The binder covers a mixed surface on an archaeal polymerase nucleotidyl transferase domain-containing protein. Helices and strands of this target supply a patch of prolines, leucines and isoleucines, while a loop and the strand after it present a tryptophan among polar and acidic side chains. The binder is a helical miniprotein of 94 residues.

Target sequence: MEVIKQRERKRIEIIKAARKWVTDLNFRVSAILIGSYARGDFNLWSDVDILLISDTFKGNPLDRLKTLDPPAGFQIIPISMEEFKILLRRKDILAEEALRHGVILRDDLQIGTTS

Starting binder sequence: MNFSIKELKKIAKEMQKEAKKYKGNPWYEFGKEAGKRKAKENAERVSSEHVAHLVQRFRRAKKEGNTVIAIQAVHYAIELAKALIKKKEKNGEN

The two are predicted to dock like this:
């Protein structure tokens, strides 16, 4: 079995697991896979980085994280739509990486169709 | 790669200095707790390679201006380095 095919299967499995988890969330949310699994340069130590964007998030990001129960190995960044718009206006690399390299897992907020 | 306890303490001290630069950022407390949570998940399986990975993840995020990831990664690296020190001390390693 080629190392390249093993890596492709690993990435596909991760995306599938991430998509299932975010699809099962019971609130209005957009979810974008970011980081090394989105770019394809992941290694054995890489976390699965998921940007969650929702109008329903209240309080600070830590409060939001406490309401979530992601699988082991997932790193969730829970931001409001307003916070995401601020990052976009400032050209913050988190938002730019999400738009440039992100894999859209779920998109209730239609972030992927905004131009 | 196999960091000594002395090297791990130096890494932790350097990363602590870096982390303090982010105090006042609205994401500081989130990144700190996210990093601690991840370190706790991996404490039993921690290795020098994992610590080195987190240091490099921090340095990349800092260089790119990715503040949220930088804060998370630096705290994760600190706590993993501490966990590896503890593991090495338990095993009688240097």
């Amino acid at each position: 079995m080629e190392v390249i095919k093993q890596r492709e299967r690993k990435r596909i499995e991760i995306i599938k697991a991430a998509r299932k988890w975010v699809t099962d969330l019971n609130f209005r949310v957009s979810a974008i896979l970011i980081g090394s699994y989105a770019r394809g340069d992941f290694n054995l130590w890489s976390d699965v980085d998921i940007l969650l964007i929702s109008d329903t998030f209240k309080g600070n990001p830590l409060d939001r994280l406490k309401t979530l129960d992601p699988p082991a190995g997932f790193q969730i960044i829970p931001i409001s739509m307003e916070e995401f718009k601020i990052l976009l206006r400032r050209k913050d690399i988190l938002a730019e990486e999400a738009l440039r390299h992100g894999v859209i897992l779920r998109d209730d907020l239609q972030i992927g169709t905004t131009s | 790669m196999n960091f000594s306890i002395k090297e791990l303490k130096k890494i932790a001290k350097e990363m602590q200095k870096e982390a303090k630069k982010y105090k006042g950022n609205p994401w500081y407390e989130f990144g700190k707790e996210a990093g601690k949570r991840k370190a706790k998940e991996n404490a039993e399986r921690v290795s020098s390679e994992h610590v080195a990975h987190l240091v490099q993840r921090f340095r990349r995020a800092k260089k790119e201006g990715n503040t949220v990831i930088a804060i998370q990664a630096v705290h994760y690296a600190i706590e993993l380095a501490k966990a590896l020190i503890k593991k090495k001390e338990k095993n009688g390693e240097n």

Every structure and outcome here is a computed prediction, and binding was never measured.

What happens when binder tryptophan 27, in helix 2, is changed to leucine?

Prediction: The mutant is a far poorer predicted binder than the starting design. Trp27 rests against target Pro61, Ile77 and Ile79, whereas with Leu27 the binder cannot be placed reliably. Leucine is also hydrophobic, so the likely problem is that it is too small to span this patch.

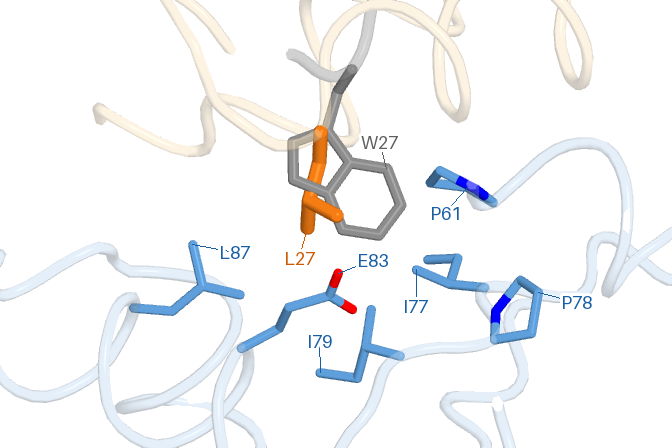
Tryptophan 27 to leucine, with the old side chain in gray, the new one in orange, and target residues including Pro61, Ile77 and Ile79 in blue. Each close-up shows one of several predicted models, with close polar atoms joined by dashes; the text follows the consensus of the predictions, so the two can differ.

How does the binder respond to the loop mutation glycine 65 to tyrosine?

Prediction: Modelled binding is about the same, and the starting design stays. Gly65 only grazes target Asp92 and Ile93, and Tyr65 merely brushes Ile93. The added ring apparently finds little surface to cover.

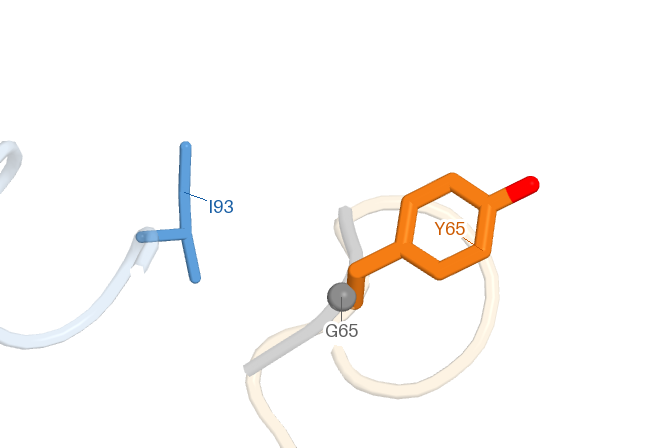
Glycine 65 to tyrosine, beside target Ile93.

What does arginine 57 to lysine do in the binder's helix 3?

Prediction: This is a far better predicted binder, and it becomes the best design so far, with Lys57 carried forward. Both side chains form a salt bridge with target Asp49. Elsewhere, binder Trp27 gains contact with target Pro78, and binder Glu33 with target Leu65. The shorter lysine may preserve the charge pairing while letting helix 2 settle closer.

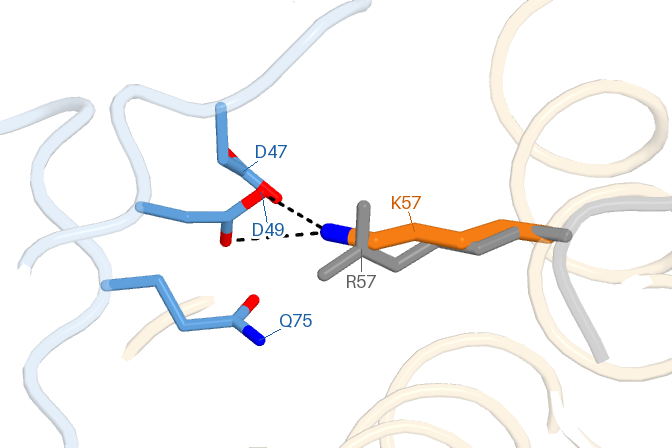
Arginine 57 to lysine, with target Asp47, Asp49 and Gln75.

What follows from changing arginine 45 to asparagine in binder helix 2?

Prediction: As a predicted binder, the mutant is level with the best design so far, and it is not kept. Binder Arg45 skims target Trp45, while Asn45 has no lasting contact. So light a touch seems to contribute little.

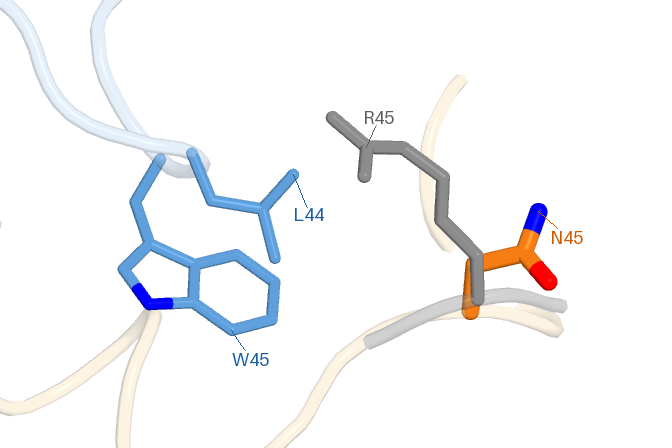
Binder arginine 45 to asparagine, near target Leu44 and Trp45.

How does phenylalanine 30 to aspartate, in the same binder helix, fare?

Prediction: The result is a much poorer predicted binder. Phe30 nestles among target Pro61, Leu62, Leu65 and Pro78, but with Asp30 no dependable arrangement of the complex emerges. A small, charged side chain probably leaves this nonpolar patch uncovered and finds no partner to repay the cost of shedding water.

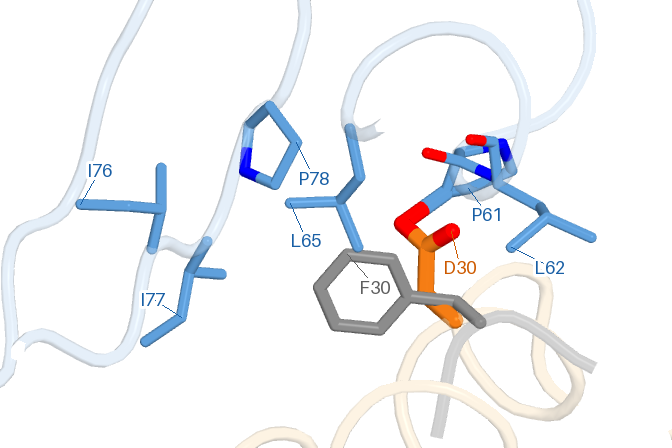
Phenylalanine 30 to aspartate, among target Pro61, Leu62, Leu65 and Pro78.

What about the neighboring binder mutation, glutamate 29 to aspartate?

Prediction: Computed binding hardly changes, and Glu29 stays. Either residue makes only glancing contact with target Leu62. Shortening a side chain at the rim of the interface while keeping its charge appears to disturb little.

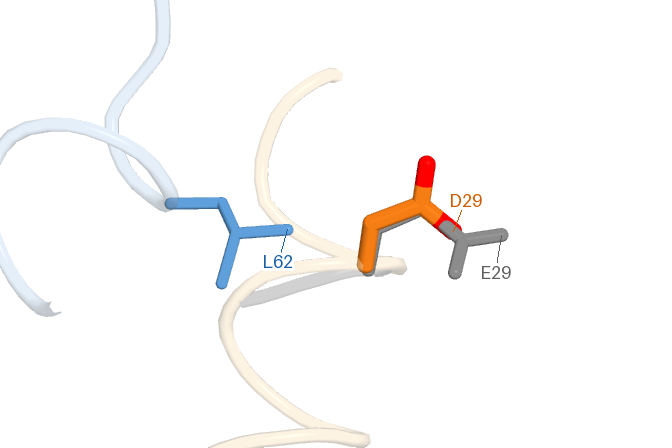
Glutamate 29 to aspartate, next to target Leu62.

What is the effect of changing binder tryptophan 27 to isoleucine?

Prediction: The mutant is a far poorer predicted binder than the best design so far. There, Trp27 lies across target Pro61, Ile77, Pro78 and Ile79, while Ile27 leaves the binder's position uncertain. Together with the leucine result, this suggests that the patch needs the broad, flat indole ring as well as hydrophobic character.

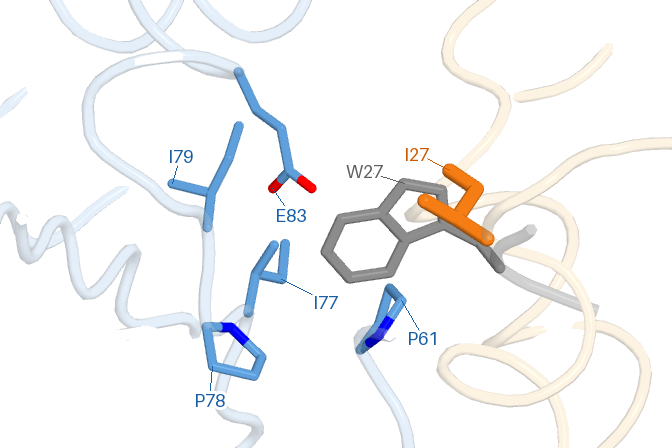
Tryptophan 27 to isoleucine, overlaid on the earlier design's pose, with target Pro61, Ile77, Pro78 and Ile79.

In binder helix 3, what comes of histidine 53 to tryptophan?

Prediction: It makes a much poorer predicted binder. His53 hydrogen bonds to target Asn43 and sits against Trp45 and Ser46. Trp53 touches the same residues but lacks the hydrogen bond. Binder Trp27, Phe30 and Glu33 also lose their respective contacts with target Pro78, Leu62 and Leu65. The larger ring may both spoil a polar match and push helix 2 out of position.

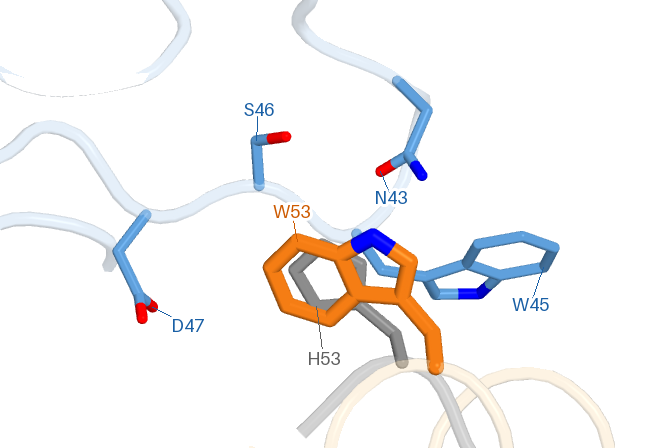
Histidine 53 to tryptophan, with target Asn43, Trp45, Ser46 and Asp47.

Further along that binder helix, how does arginine 60 to tryptophan compare?

Prediction: The two designs are comparable predicted binders, so Arg60 remains. It forms a salt bridge with target Asp41 but also lies near the positive charge of target Arg39. Trp60 makes no consistent contact. Removing an attraction and a repulsion together may roughly cancel out.

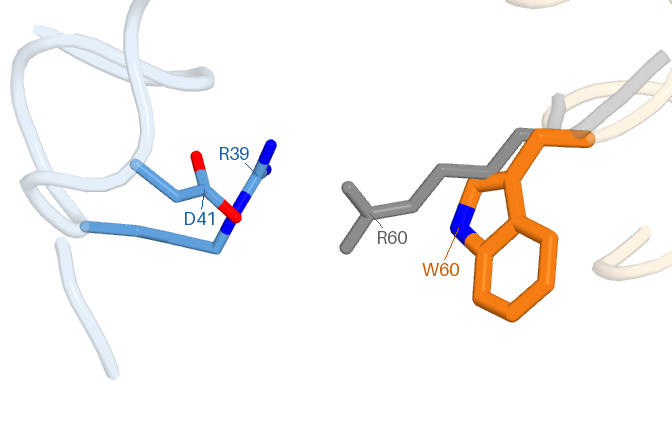
Arginine 60 to tryptophan, near target Arg39 and Asp41.

What happens on mutating binder lysine 57 to asparagine?

Prediction: A far poorer predicted binder results. Lys57 pairs with target Asp49, whereas the short, neutral Asn57 keeps no stable contact with the target. Binder Ile69 also comes away from target Ile77. Taken together, the variants at this position suggest a need for a positive charge that reaches the aspartate, with lysine fitting better than arginine.

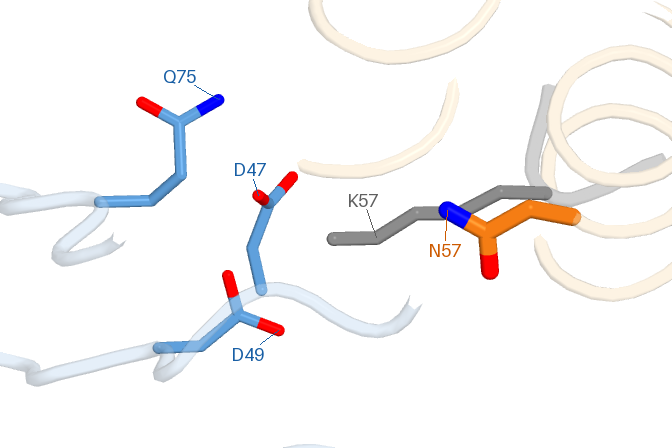
Lysine 57 to asparagine, with target Asp47, Asp49 and Gln75.

How does asparagine 66 to phenylalanine, in a binder loop, turn out?

Prediction: The mutant is a much poorer predicted binder. Asn66 sits against target Ile93 and Leu94. Phe66 keeps those contacts and reaches target Glu97, but binder Val68 loses its hold on Leu94. The ring may be displacing its neighbor, a reminder that extra contact at one position can come at the expense of another.

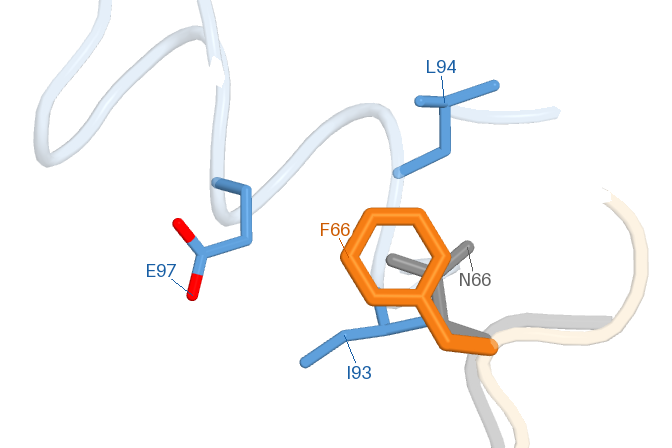
Asparagine 66 to phenylalanine, beside target Ile93, Leu94 and Glu97.

What does glutamate 49 to phenylalanine do in binder helix 3?

Prediction: Compared with the best design so far, this is a far poorer predicted binder. Glu49 and Phe49 both lean on target Trp45, and elsewhere binder Phe30 loses contact with target Leu62. Pairing aromatic rings is often favorable, and these contacts do not readily explain so large a drop.

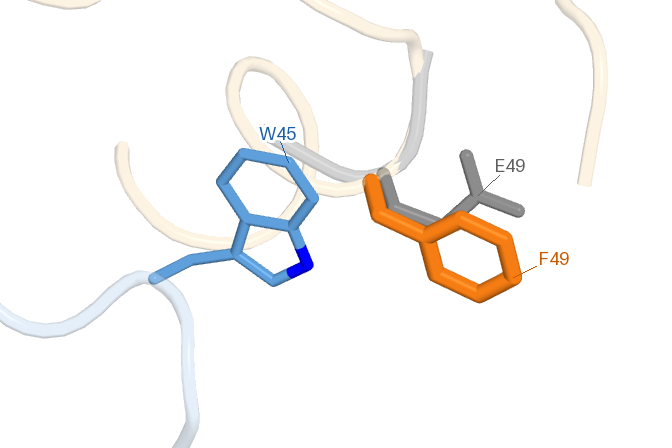
Glutamate 49 to phenylalanine, next to target Trp45.

Back in binder helix 2, what is the outcome of glutamate 33 to aspartate?

Prediction: The mutation gives a much poorer predicted binder. Glu33 lies along target Leu62 and Leu65, but Asp33 reaches only Leu62. Binder Trp27, Phe30 and Glu41 lose their respective contacts with target Pro78, Leu62 and Ala72, while binder Arg60 comes up against target Arg39. Since the charge is unchanged, glutamate's extra methylene group probably matters, offering reach and nonpolar surface to the leucines.

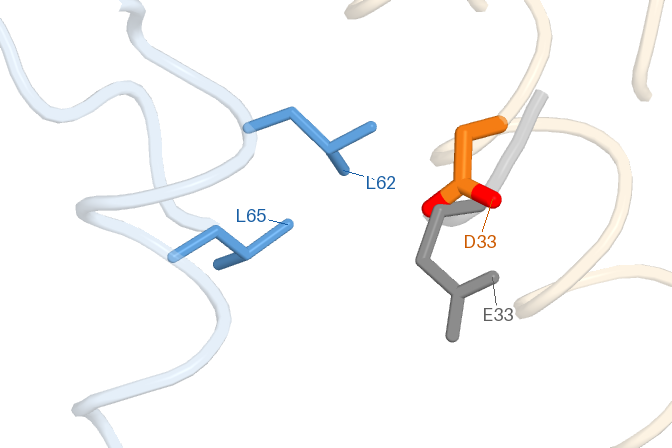
Glutamate 33 to aspartate, with target Leu62 and Leu65.

In binder helix 4, how does glutamine 72 to histidine fare?

Prediction: It is a poorer predicted binder. Gln72 only lightly touches target Gln75, Ile76 and Ile77, whereas His72 presses against Gln75 and hydrogen bonds to it. The contacts look like a gain and do not account for the result.

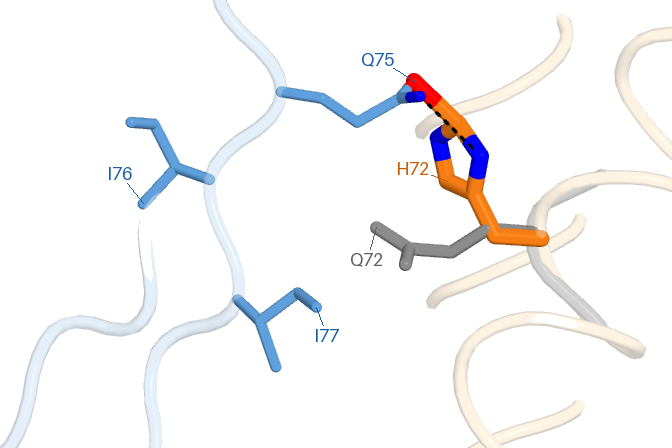
Glutamine 72 to histidine, alongside target Gln75, Ile76 and Ile77.

With Lys57 now in the binder, what does tryptophan 27 to leucine do?

Prediction: It again yields a far poorer predicted binder. Trp27 covers target Pro61, Ile77, Pro78 and Ile79, and the Leu27 mutant has no trustworthy placement on the target. The benefit of Lys57 evidently cannot make up for losing the large ring.

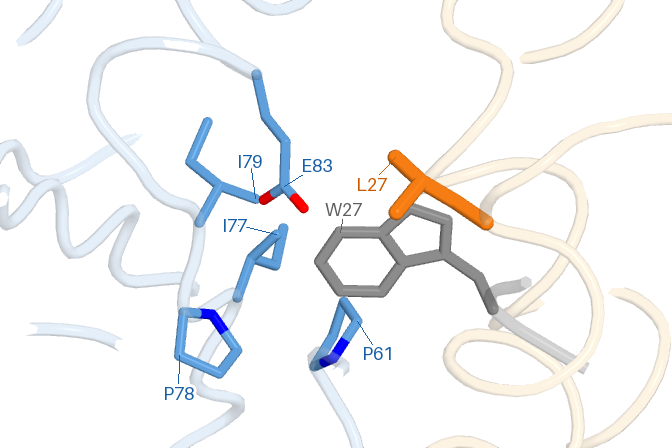
Tryptophan 27 to leucine, with target Pro61, Ile77, Pro78 and Ile79.

What follows from changing binder glutamine 72 to isoleucine?

Prediction: This mutant is a better predicted binder and becomes the best design so far, carrying Ile72 along with Lys57. Where glutamine only skimmed the target strand, Ile72 rests firmly on Gln75. Binder Pro26 gains contact with target Pro61, although binder Val68 and Ile69 both part from target Ile77. Histidine also reached Gln75, so contact alone is not the explanation, and a branched, nonpolar side chain may simply fit this space better.

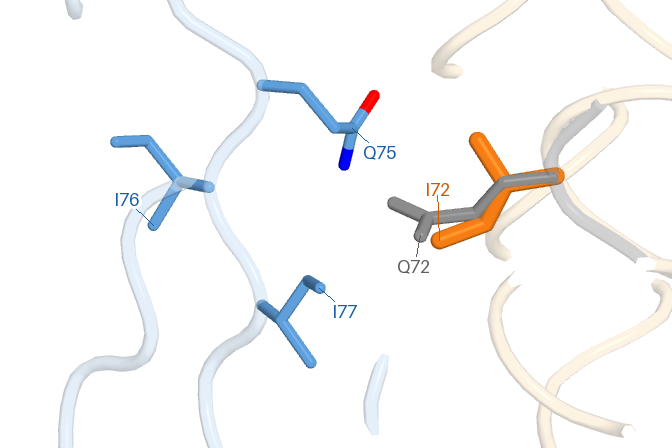
Glutamine 72 to isoleucine, alongside target Gln75, Ile76 and Ile77.

How does the binder respond to leucine 54 to phenylalanine in helix 3?

Prediction: Expected binding is essentially unchanged, and Leu54 stays. Leucine just reaches target Asp47, and Phe54 lies more fully against it. A nonpolar ring probably gains little from covering a charged side chain.

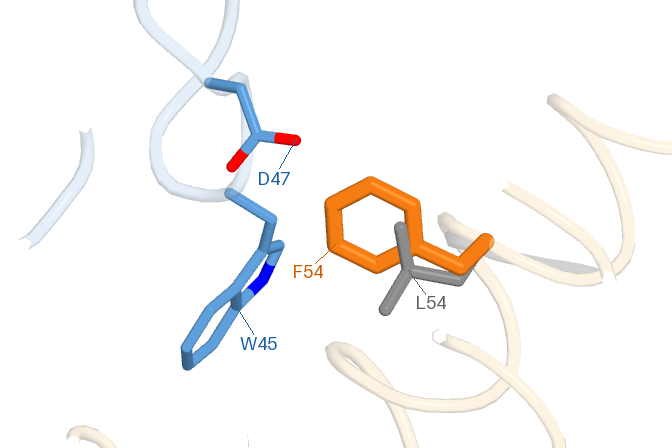
Leucine 54 to phenylalanine, near target Trp45 and Asp47.

The best design overall combines arginine 57 to lysine with glutamine 72 to isoleucine. It is a far better predicted binder than the starting design, and its interface is modelled with confidence.

Final binder sequence: MNFSIKELKKIAKEMQKEAKKYKGNPWYEFGKEAGKRKAKENAERVSSEHVAHLVQKFRRAKKEGNTVIAIIAVHYAIELAKALIKKKEKNGEN

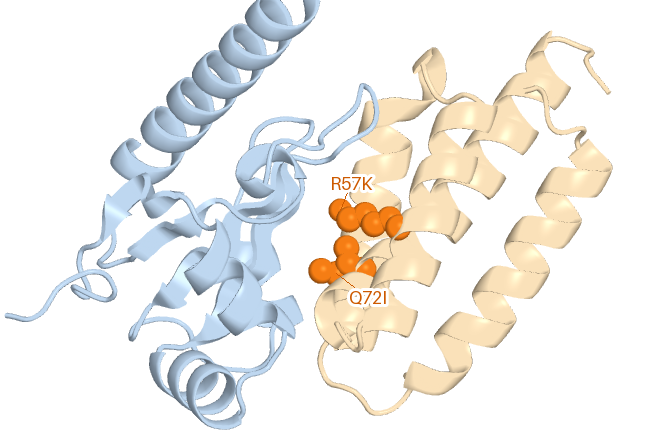
The whole final complex, with the target in pale blue, the binder in pale orange, and the changed side chains, Lys57 and Ile72, as orange spheres.

Against this target, the predictions favor large aromatic side chains over the hydrophobic patch: binder Trp27 on target Pro61, Ile77, Pro78 and Ile79, and binder Phe30 on target Pro61, Leu62, Leu65 and Pro78. Beside them, binder position 33 needs the length of glutamate to reach along the leucines. On the polar side, they favor binder His53, which hydrogen bonds to target Asn43, and binder Lys57, which in the final design pairs with target Asp47 and Asp49. Against target Gln75, they prefer isoleucine at binder position 72 to either glutamine or histidine.

In the binder, the predictions argue against smaller aliphatic residues at 27, aspartate at 30 or 33, a short neutral residue at 57, and bulky aromatic replacements for Glu49, His53 or Asn66. Binder positions 29, 45, 54, 60 and 65 each tolerate the one mutation tried, without a gain in predicted binding.